Interviewer: A glutamine on one helix of our target, a bacterial phosphoribosyltransferase domain-containing protein, meets the sheet of a 64-residue minibinder.

The target sequence: MHFRDRVDAGKQLAQALKKFQKHDGVVYALPRGGVVLGVEVARALGMPLDLLIPRKIGHPRQPEYAIGAVVENGEMVCNREEVARVDPQWFRQEVETERQEARRRRELYLGGREPAPVEGRTAIIVDDGIATGLTMEVAIRDARRRQPAHLVVAVPVAPPETVERLAREVDEFVVLDPSPYFLGAVGAYYDHFLQVTDEEVIALLRSVSSRETAKQHGFP

The starting binder: MSESEIEFPLFYVLVRDGTYIAVLIEVKGGKEKVISEVDGLKSSELEAVLKEMRKLLERLERAQ

Computed backbone of the complex, before any changes:
Amino acid sequence: MHFRDRVDAGKQLAQALKKFQKHDGVVYALPRGGVVLGVEVARALGMPLDLLIPRKIGHPRQPEYAIGAVVENGEMVCNREEVARVDPQWFRQEVETERQEARRRRELYLGGREPAPVEGRTAIIVDDGIATGLTMEVAIRDARRRQPAHLVVAVPVAPPETVERLAREVDEFVVLDPSPYFLGAVGAYYDHFLQVTDEEVIALLRSVSSRETAKQHGFP
Amino acid sequence: MSESEIEFPLFYVLVRDGTYIAVLIEVKGGKEKVISEVDGLKSSELEAVLKEMRKLLERLERAQ
């Protein structure tokens, strides 16, 4: 299955999630690419859009090889075997560096906006795809800590073994293409997969926030 | 770019309570119709079911 671009994938994902339209909930996008899909889902479901900002921890000699992932608030997943083979002090420092980057990105994108309350509600985590699942796994743990009544992950594409593993940690997992023959990169499933910029993320988040502001003031 | 009776067929997989559900839907005029839904699948059964659903989708598209 192939998607034209992230907007197309987001619209298809929103259709697959239509059953949640009556839920009281929050859509959580994983920036940057996930925000494009998150806007489409949030609009379709009438839900506020917020972010979860996981950061990979790269191997010190192979930075592209992730050995863990963190979020700003202390949740972490790691490959214990790989982490045991690196300098512990280096690892602790790298974790803190990436947590600071997650905090910086949240401020940049959301400008100090308070987190959307999700306790007792439906949380829907959205990204443009899953390869290894480390960032999604830590995002799931962060969302679970916020005590939603129902936790959903939704992505256009993910390997079947990753779906099986992550689905055990959520109430529902939705995937458009659970391809048993993963092509090695999320971008391989898209005709157009350009990098999403910080400016694009900010603009997308404002487009949903402007609707919320108008609704809050009671103007038509 | 022609509009058809099948506006954009979609299939997806839902995993809930340790079982897989494969769903094929048709969206026409903003309305959703379930064409096929197979519930209670193990992960090992999923590929065969998706293959059959893709064949069904191809037949529906050719019939238009």

How do they fit together?

Designer: Structures and binding outcomes here are all computed, not measured. That glutamine is target Q15, touched by binder L10, V27 and E32. Nearby, the binder's first strand pairs with a target strand, binder V13 and V15 making backbone hydrogen bonds to target V175 and F173.

Interviewer: In the first round, is the interaction likely to be reinforced by the binder swap E32→Q?

Designer: Yes, it is predicted to be reinforced, and the swap stays. Glutamate, on the binder's third strand, already hydrogen-bonds to target Q15. Glutamine also bonds to that residue's backbone, plausibly because an amide can donate hydrogen bonds as well as accept them.

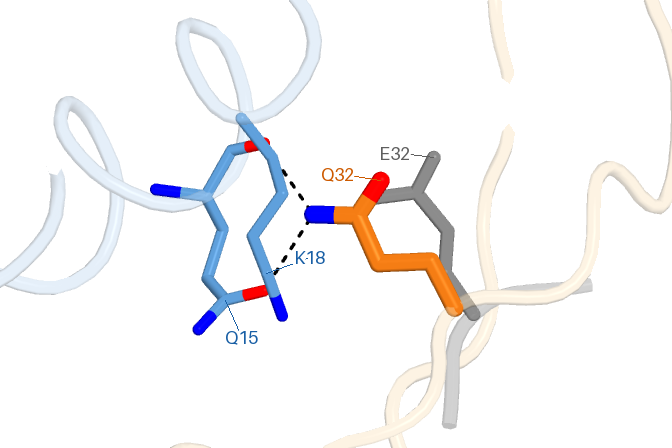
E32→Q beside target Q15 and K18, with the old side chain gray, the new one orange and target residues blue. Here and below, any dashes link polar atoms that lie close in one sampled model; the text counts only contacts that most of the models share.

Interviewer: If the best design so far acquires L46→R, which way does binding move?

Designer: Sharply downward, in the prediction. L46, on the binder's helix, rests against target P178, and with arginine no reliable complex emerges. A long, charged side chain probably suits that nonpolar ring poorly.

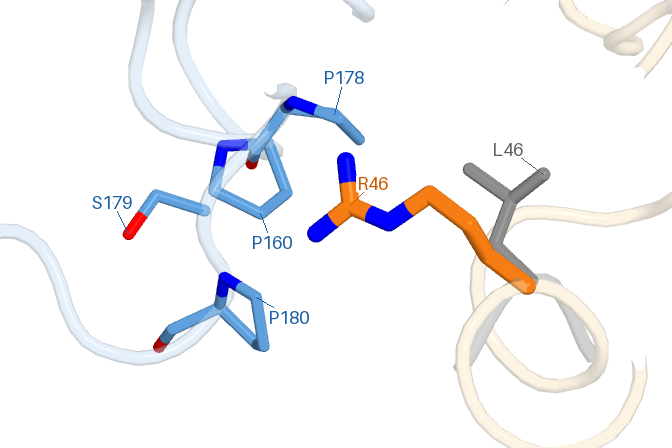
L46→R laid onto the earlier pose, near target P160, P178, S179 and P180.

Interviewer: So if I introduce L10→Q/V13→M, does binding go down?

Designer: Yes, predicted binding drops steeply. On the first strand, binder L10 lies against target Q12 and Q15, while binder V13 pairs with target V175 and touches P178. The variant has no dependable placement. Added polarity or added length could be responsible, but the swaps come together.

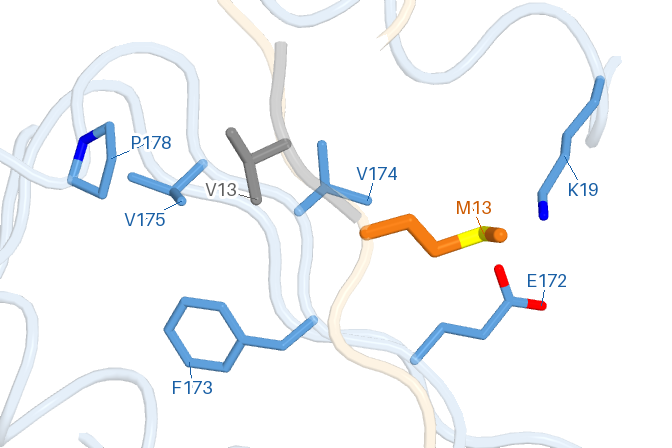
V13→M laid onto the earlier pose, near target K19, E172 to V175, and P178.

Interviewer: Is the L10→K version a better binder than the best design so far?

Designer: No, it is predicted to be much poorer. Lysine gives up leucine's packing against target Q12 and Q15 and finds no lasting partner, suggesting that this arrangement prefers a nonpolar side chain there.

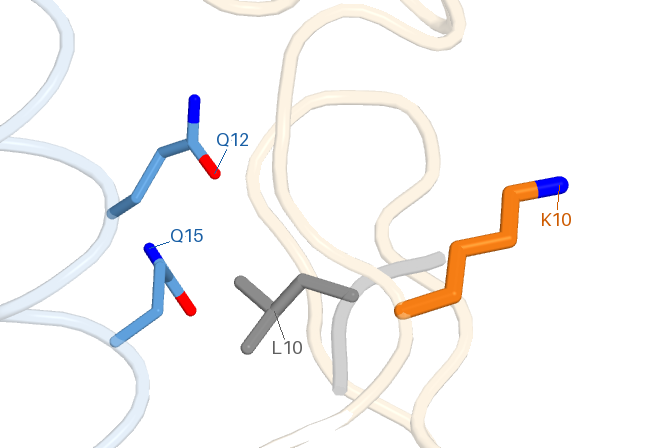
L10→K beside target Q12 and Q15.

Interviewer: Does Q32→H make a better or a worse binder?

Designer: A far worse one, as modelled. Histidine still hydrogen-bonds to target Q15 and leans on K18, but the bond to the Q15 backbone disappears. Glutamate lacks it too, so glutamine's flexible amide may be what reaches it.

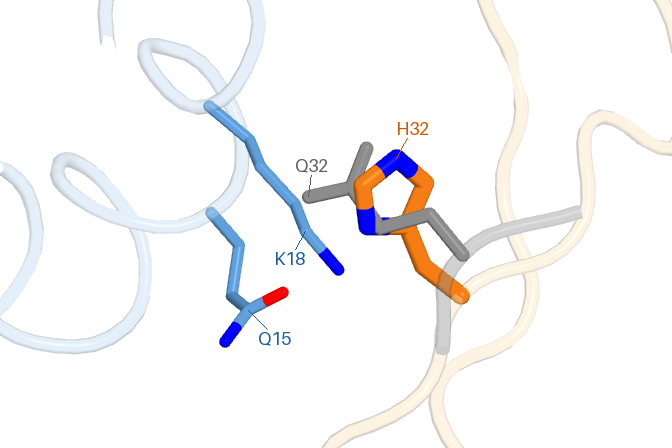
Q32→H beside target Q15 and K18.

Interviewer: Does V27→H do anything to binding at all?

Designer: Yes, it greatly weakens predicted binding. Valine, on the binder's second strand, sits against target Q15, and histidine leaves the binder's placement uncertain. A larger, polar ring may not fit there.

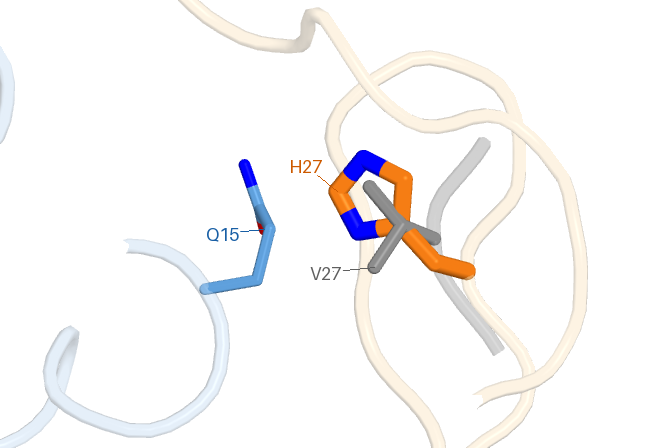
V27→H beside target Q15.

Interviewer: Is E47→I likely to reinforce the interaction?

Designer: No, it is expected to undermine it badly. E47, on the binder's helix, only grazes target P180 and Y181, yet isoleucine yields no convincing complex. Such faint contacts don't explain the loss.

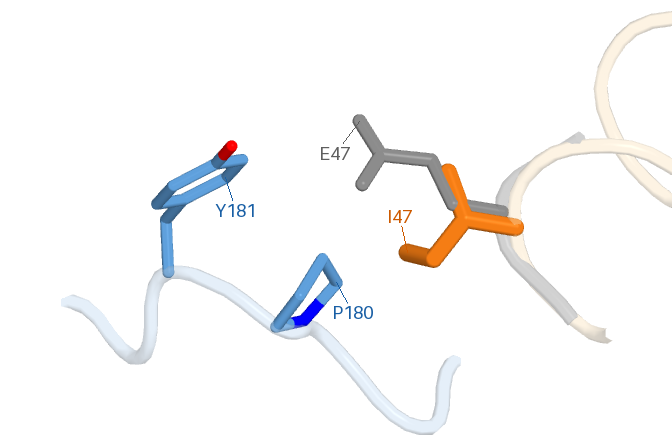
E47→I laid onto the earlier pose, near target P180 and Y181.

Interviewer: Suppose the next round brings L57→R. Where does binding move?

Designer: Upward, by prediction, so R57 joins Q32 in the best design so far. Leucine at this helix position has no regular target partner, while arginine brushes target M1. Binder G30 also loses its backbone hydrogen bond to target K18, so the contacts leave the gain unexplained.

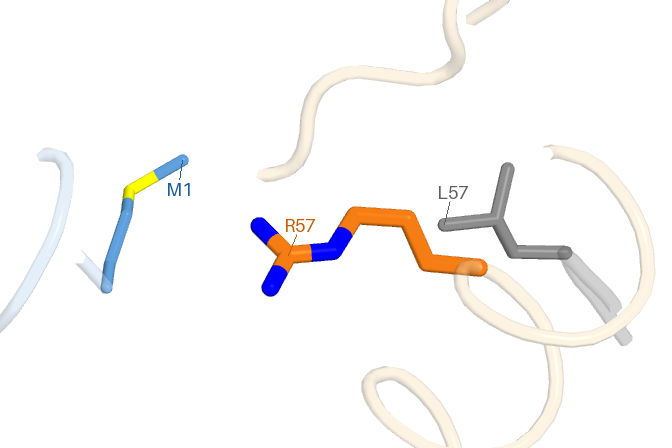
L57→R beside target M1.

Interviewer: If I add G30→Y/E47→D, does binding go down?

Designer: No, predicted binding holds about steady, and neither swap is kept. In a binder loop, tyrosine turns glycine's light touch on target K18 into a backbone hydrogen bond. On the helix, glutamate rests against target P180, which the shorter aspartate hardly reaches. The effects may cancel, or both may be small.

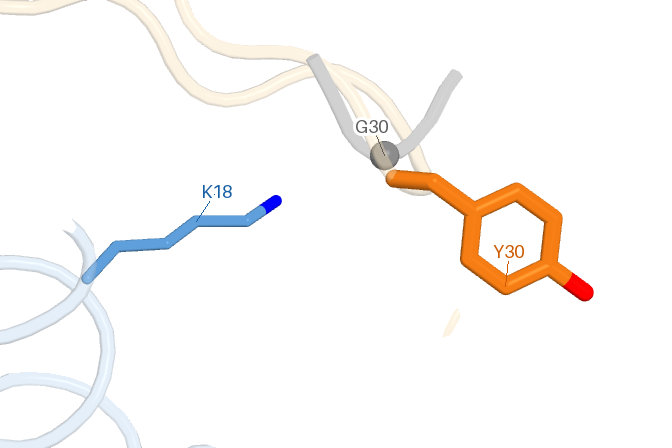
G30→Y beside target K18.

Interviewer: Is the E3→L version better than the best design so far?

Designer: No, they are predicted to be on par, so E3 stays. This binder loop position goes from no lasting contact to skimming target K11, and binder G30 regains its bond to target K18. That bond seems to matter little.

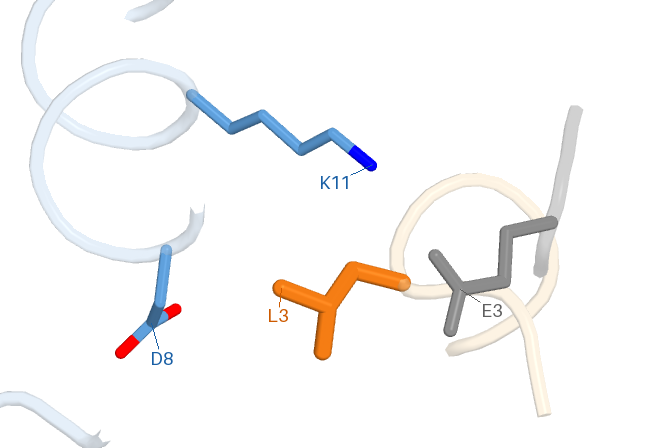
E3→L near target D8 and K11, with the old binder laid onto the new pose.

Interviewer: Does V15→N/I21→K turn this into a better or a worse binder?

Designer: A far better one, in the prediction, and both swaps carry forward. Binder V15 touches target A167 and pairs with F173, whereas asparagine only brushes target D171 and E172. On the second strand, binder I21 has no regular partner, and lysine lands near target K19, a like charge.

Neither looks helpful locally, but the binder shifts. Its Y12 leaves target A16 and L176 to pair with V175, its L14 now pairs with target F173, and its L10 leaves target Q12 to pair with D177. The strand pairing has slid by one residue, which may explain the gain, though neither swap can take the credit alone.

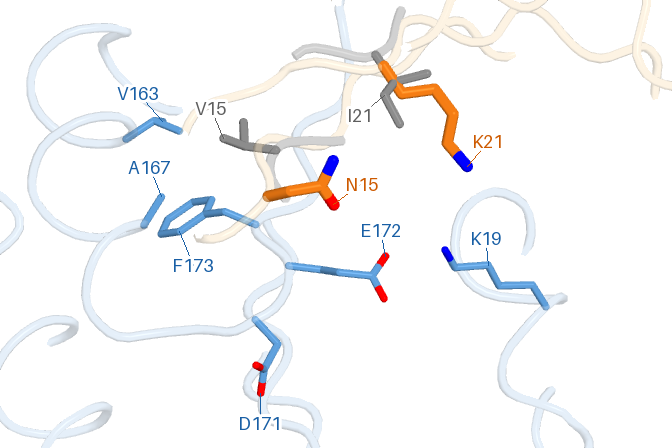
V15→N/I21→K near target K19, V163, A167 and D171 to F173.

Interviewer: Does N15→F/E58→R do anything to binding?

Designer: Yes, it weakens modelled binding severely. Phenylalanine trades asparagine's light contacts for valine's old ones with target A167 and F173. The binder shifts, its L10 and Y12 return to earlier partners, and the backbone pairing with target D177 goes. Binder helix position 58 has no lasting contact either way. I suspect the return to the old alignment, although the swaps aren't separated.

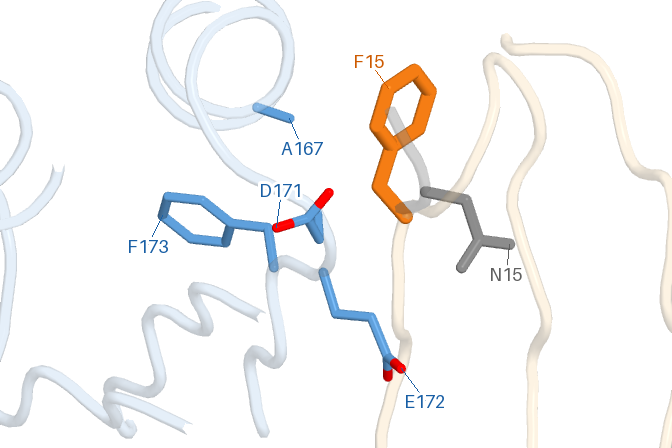
N15→F near target A167, D171, E172 and F173.

Interviewer: Is the interaction likely to be reinforced by R16→P?

Designer: No, it is predicted to be heavily undermined. Despite the like charge of target R144 nearby, this binder loop arginine hydrogen-bonds to the backbone of target V170 and holds D171 through both a backbone bond and a salt bridge. Proline merely rests against D171, presumably because it has neither a charge nor a backbone NH.

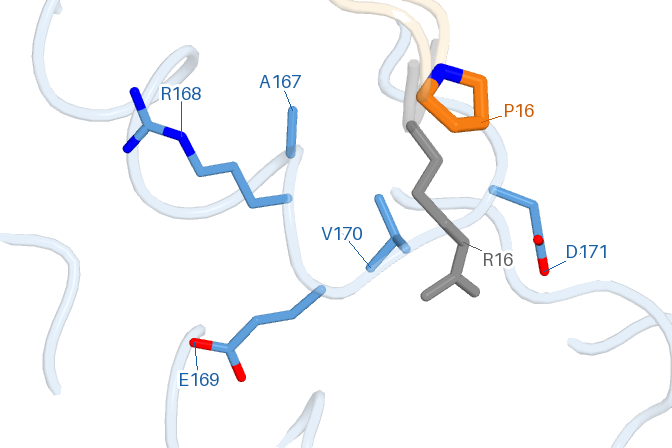
R16→P beside target A167 to D171.

Interviewer: If the best design so far takes on Q32→D/R54→E, which direction does binding go?

Designer: Far downward, as computed. Aspartate still touches target K18 but loses glutamine's hydrogen bonds to Q15. Reversing the charge of R54, on the binder's helix, removes its salt bridge to target D177, and binder L10 lets go of D177 too. Either loss could be costly.

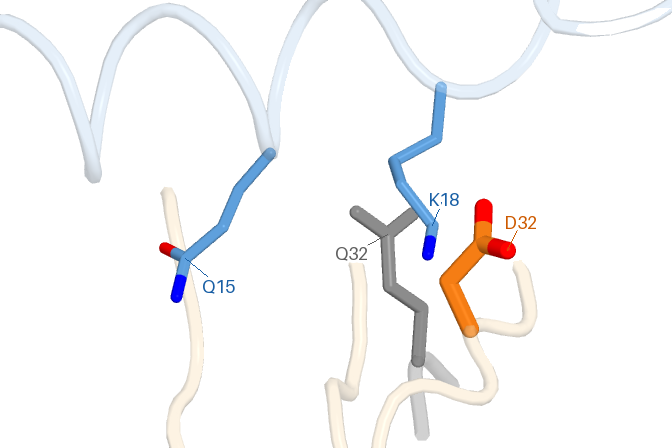
Q32→D beside target Q15 and K18.

Interviewer: So if I introduce Y12→L, does binding drop?

Designer: Yes, a large drop is predicted. Leucine keeps the first strand's backbone bond to target V175, but its packing moves from V175 to P178, and binder V13 loses touch with target V174. The aromatic ring may help seat the strand in a way backbone pairing alone cannot.

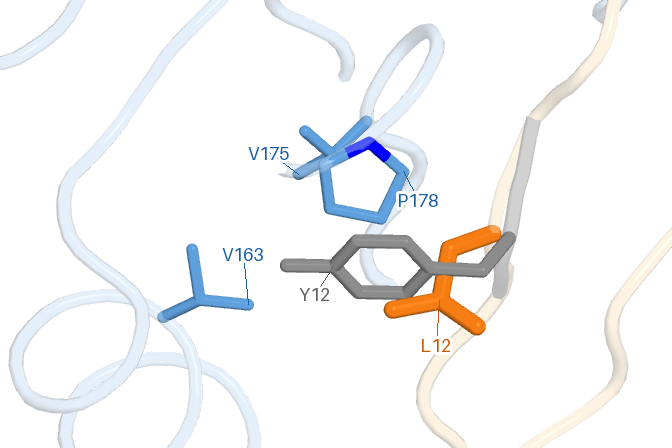
Y12→L near target V163, V175 and P178.

Interviewer: Is the I25→N/S43→Y version the better binder?

Designer: No, it is expected to be much poorer. On the binder's second strand, asparagine loses isoleucine's contact with target Q15, and binder Q32 loses its bonds there as well. On the helix, tyrosine exchanges serine's hydrogen bond to target E164 for packing against P160. Isoleucine may help position Q15, but either swap could do the damage.

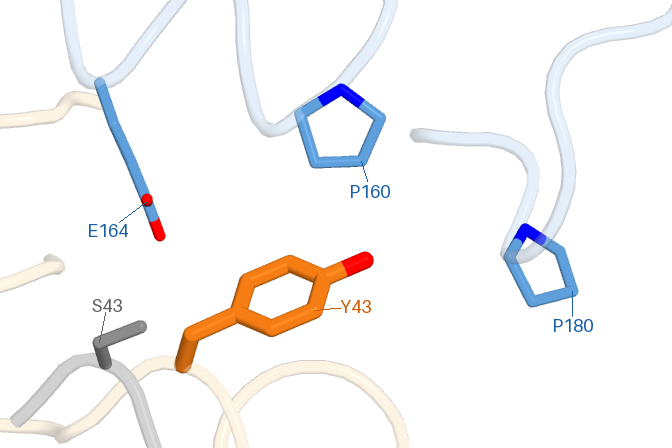
S43→Y near target P160, E164 and P180.

Interviewer: Does N15→H/Y20→H leave the binder better or worse?

Designer: Far worse, by prediction. Binder H15 replaces asparagine's faint contacts with a backbone bond to target F173, as valine and phenylalanine also make. On the second strand, binder H20 loses tyrosine's hydrogen bond to target E164, perhaps because it is too short. Their shares of the loss are unknown.

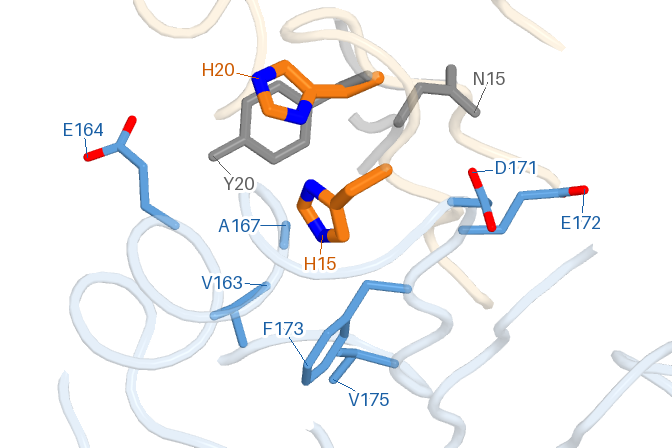
N15→H/Y20→H near target V163, E164, A167, D171 to F173, and V175.

Interviewer: Does R16→W affect binding at all?

Designer: Yes, predicted binding weakens greatly. Tryptophan keeps the backbone bond and packing with target D171, but the salt bridge and the contacts with target V170 vanish, and the binder shifts. Together with proline, this suggests that arginine's charge and hydrogen bonding matter more than bulk.

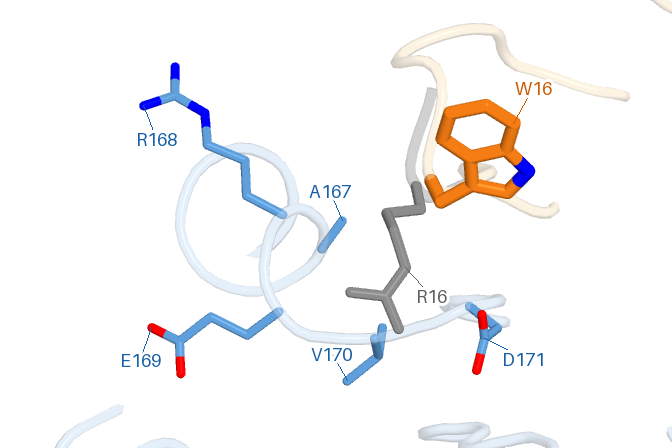
R16→W beside target A167 to D171.

Interviewer: Which design ranks highest overall?

Designer: The one carrying V15→N/I21→K/E32→Q/L57→R. It is predicted to bind far better than the start, with a confidently modelled interface.

Its sequence: MSESEIEFPLFYVLNRDGTYKAVLIEVKGGKQKVISEVDGLKSSELEAVLKEMRKLRERLERAQ

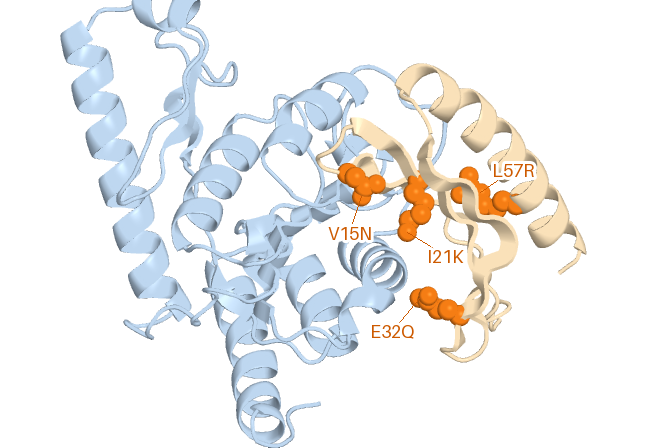
The whole final complex, with the target pale blue, the binder pale orange and side chains that differ from the start as orange spheres.

Interviewer: What does this target want from a binder?

Designer: The predictions favor a paired strand, with the backbones of binder L10, Y12 and L14 bonded to target D177, V175 and F173. Nonpolar and aromatic side chains line it, including binder F11 against target A16 and L176, and tyrosine is preferred to leucine at binder position 12. This alignment appears when binder N15 and K21 arrive together.

Around the strand, they favor partners for the target's acidic residues: binder R16 for target D171, binder R54 for target D177, and the hydroxyls of binder Y20 and S43 for target E164. Binder R57 also bonds to the backbone of target D177. Target Q15 is best served by an amide at binder position 32, with nonpolar I25 and V27 alongside.

They disfavor proline or tryptophan at binder position 16 and, as judged in the earlier alignment, histidine at 27 or 32, positive charge at 10 or 46, and isoleucine at 47. The preferences at binder positions 15, 20, 21, 25, 43 and 54 are less certain, because they rest on combined swaps.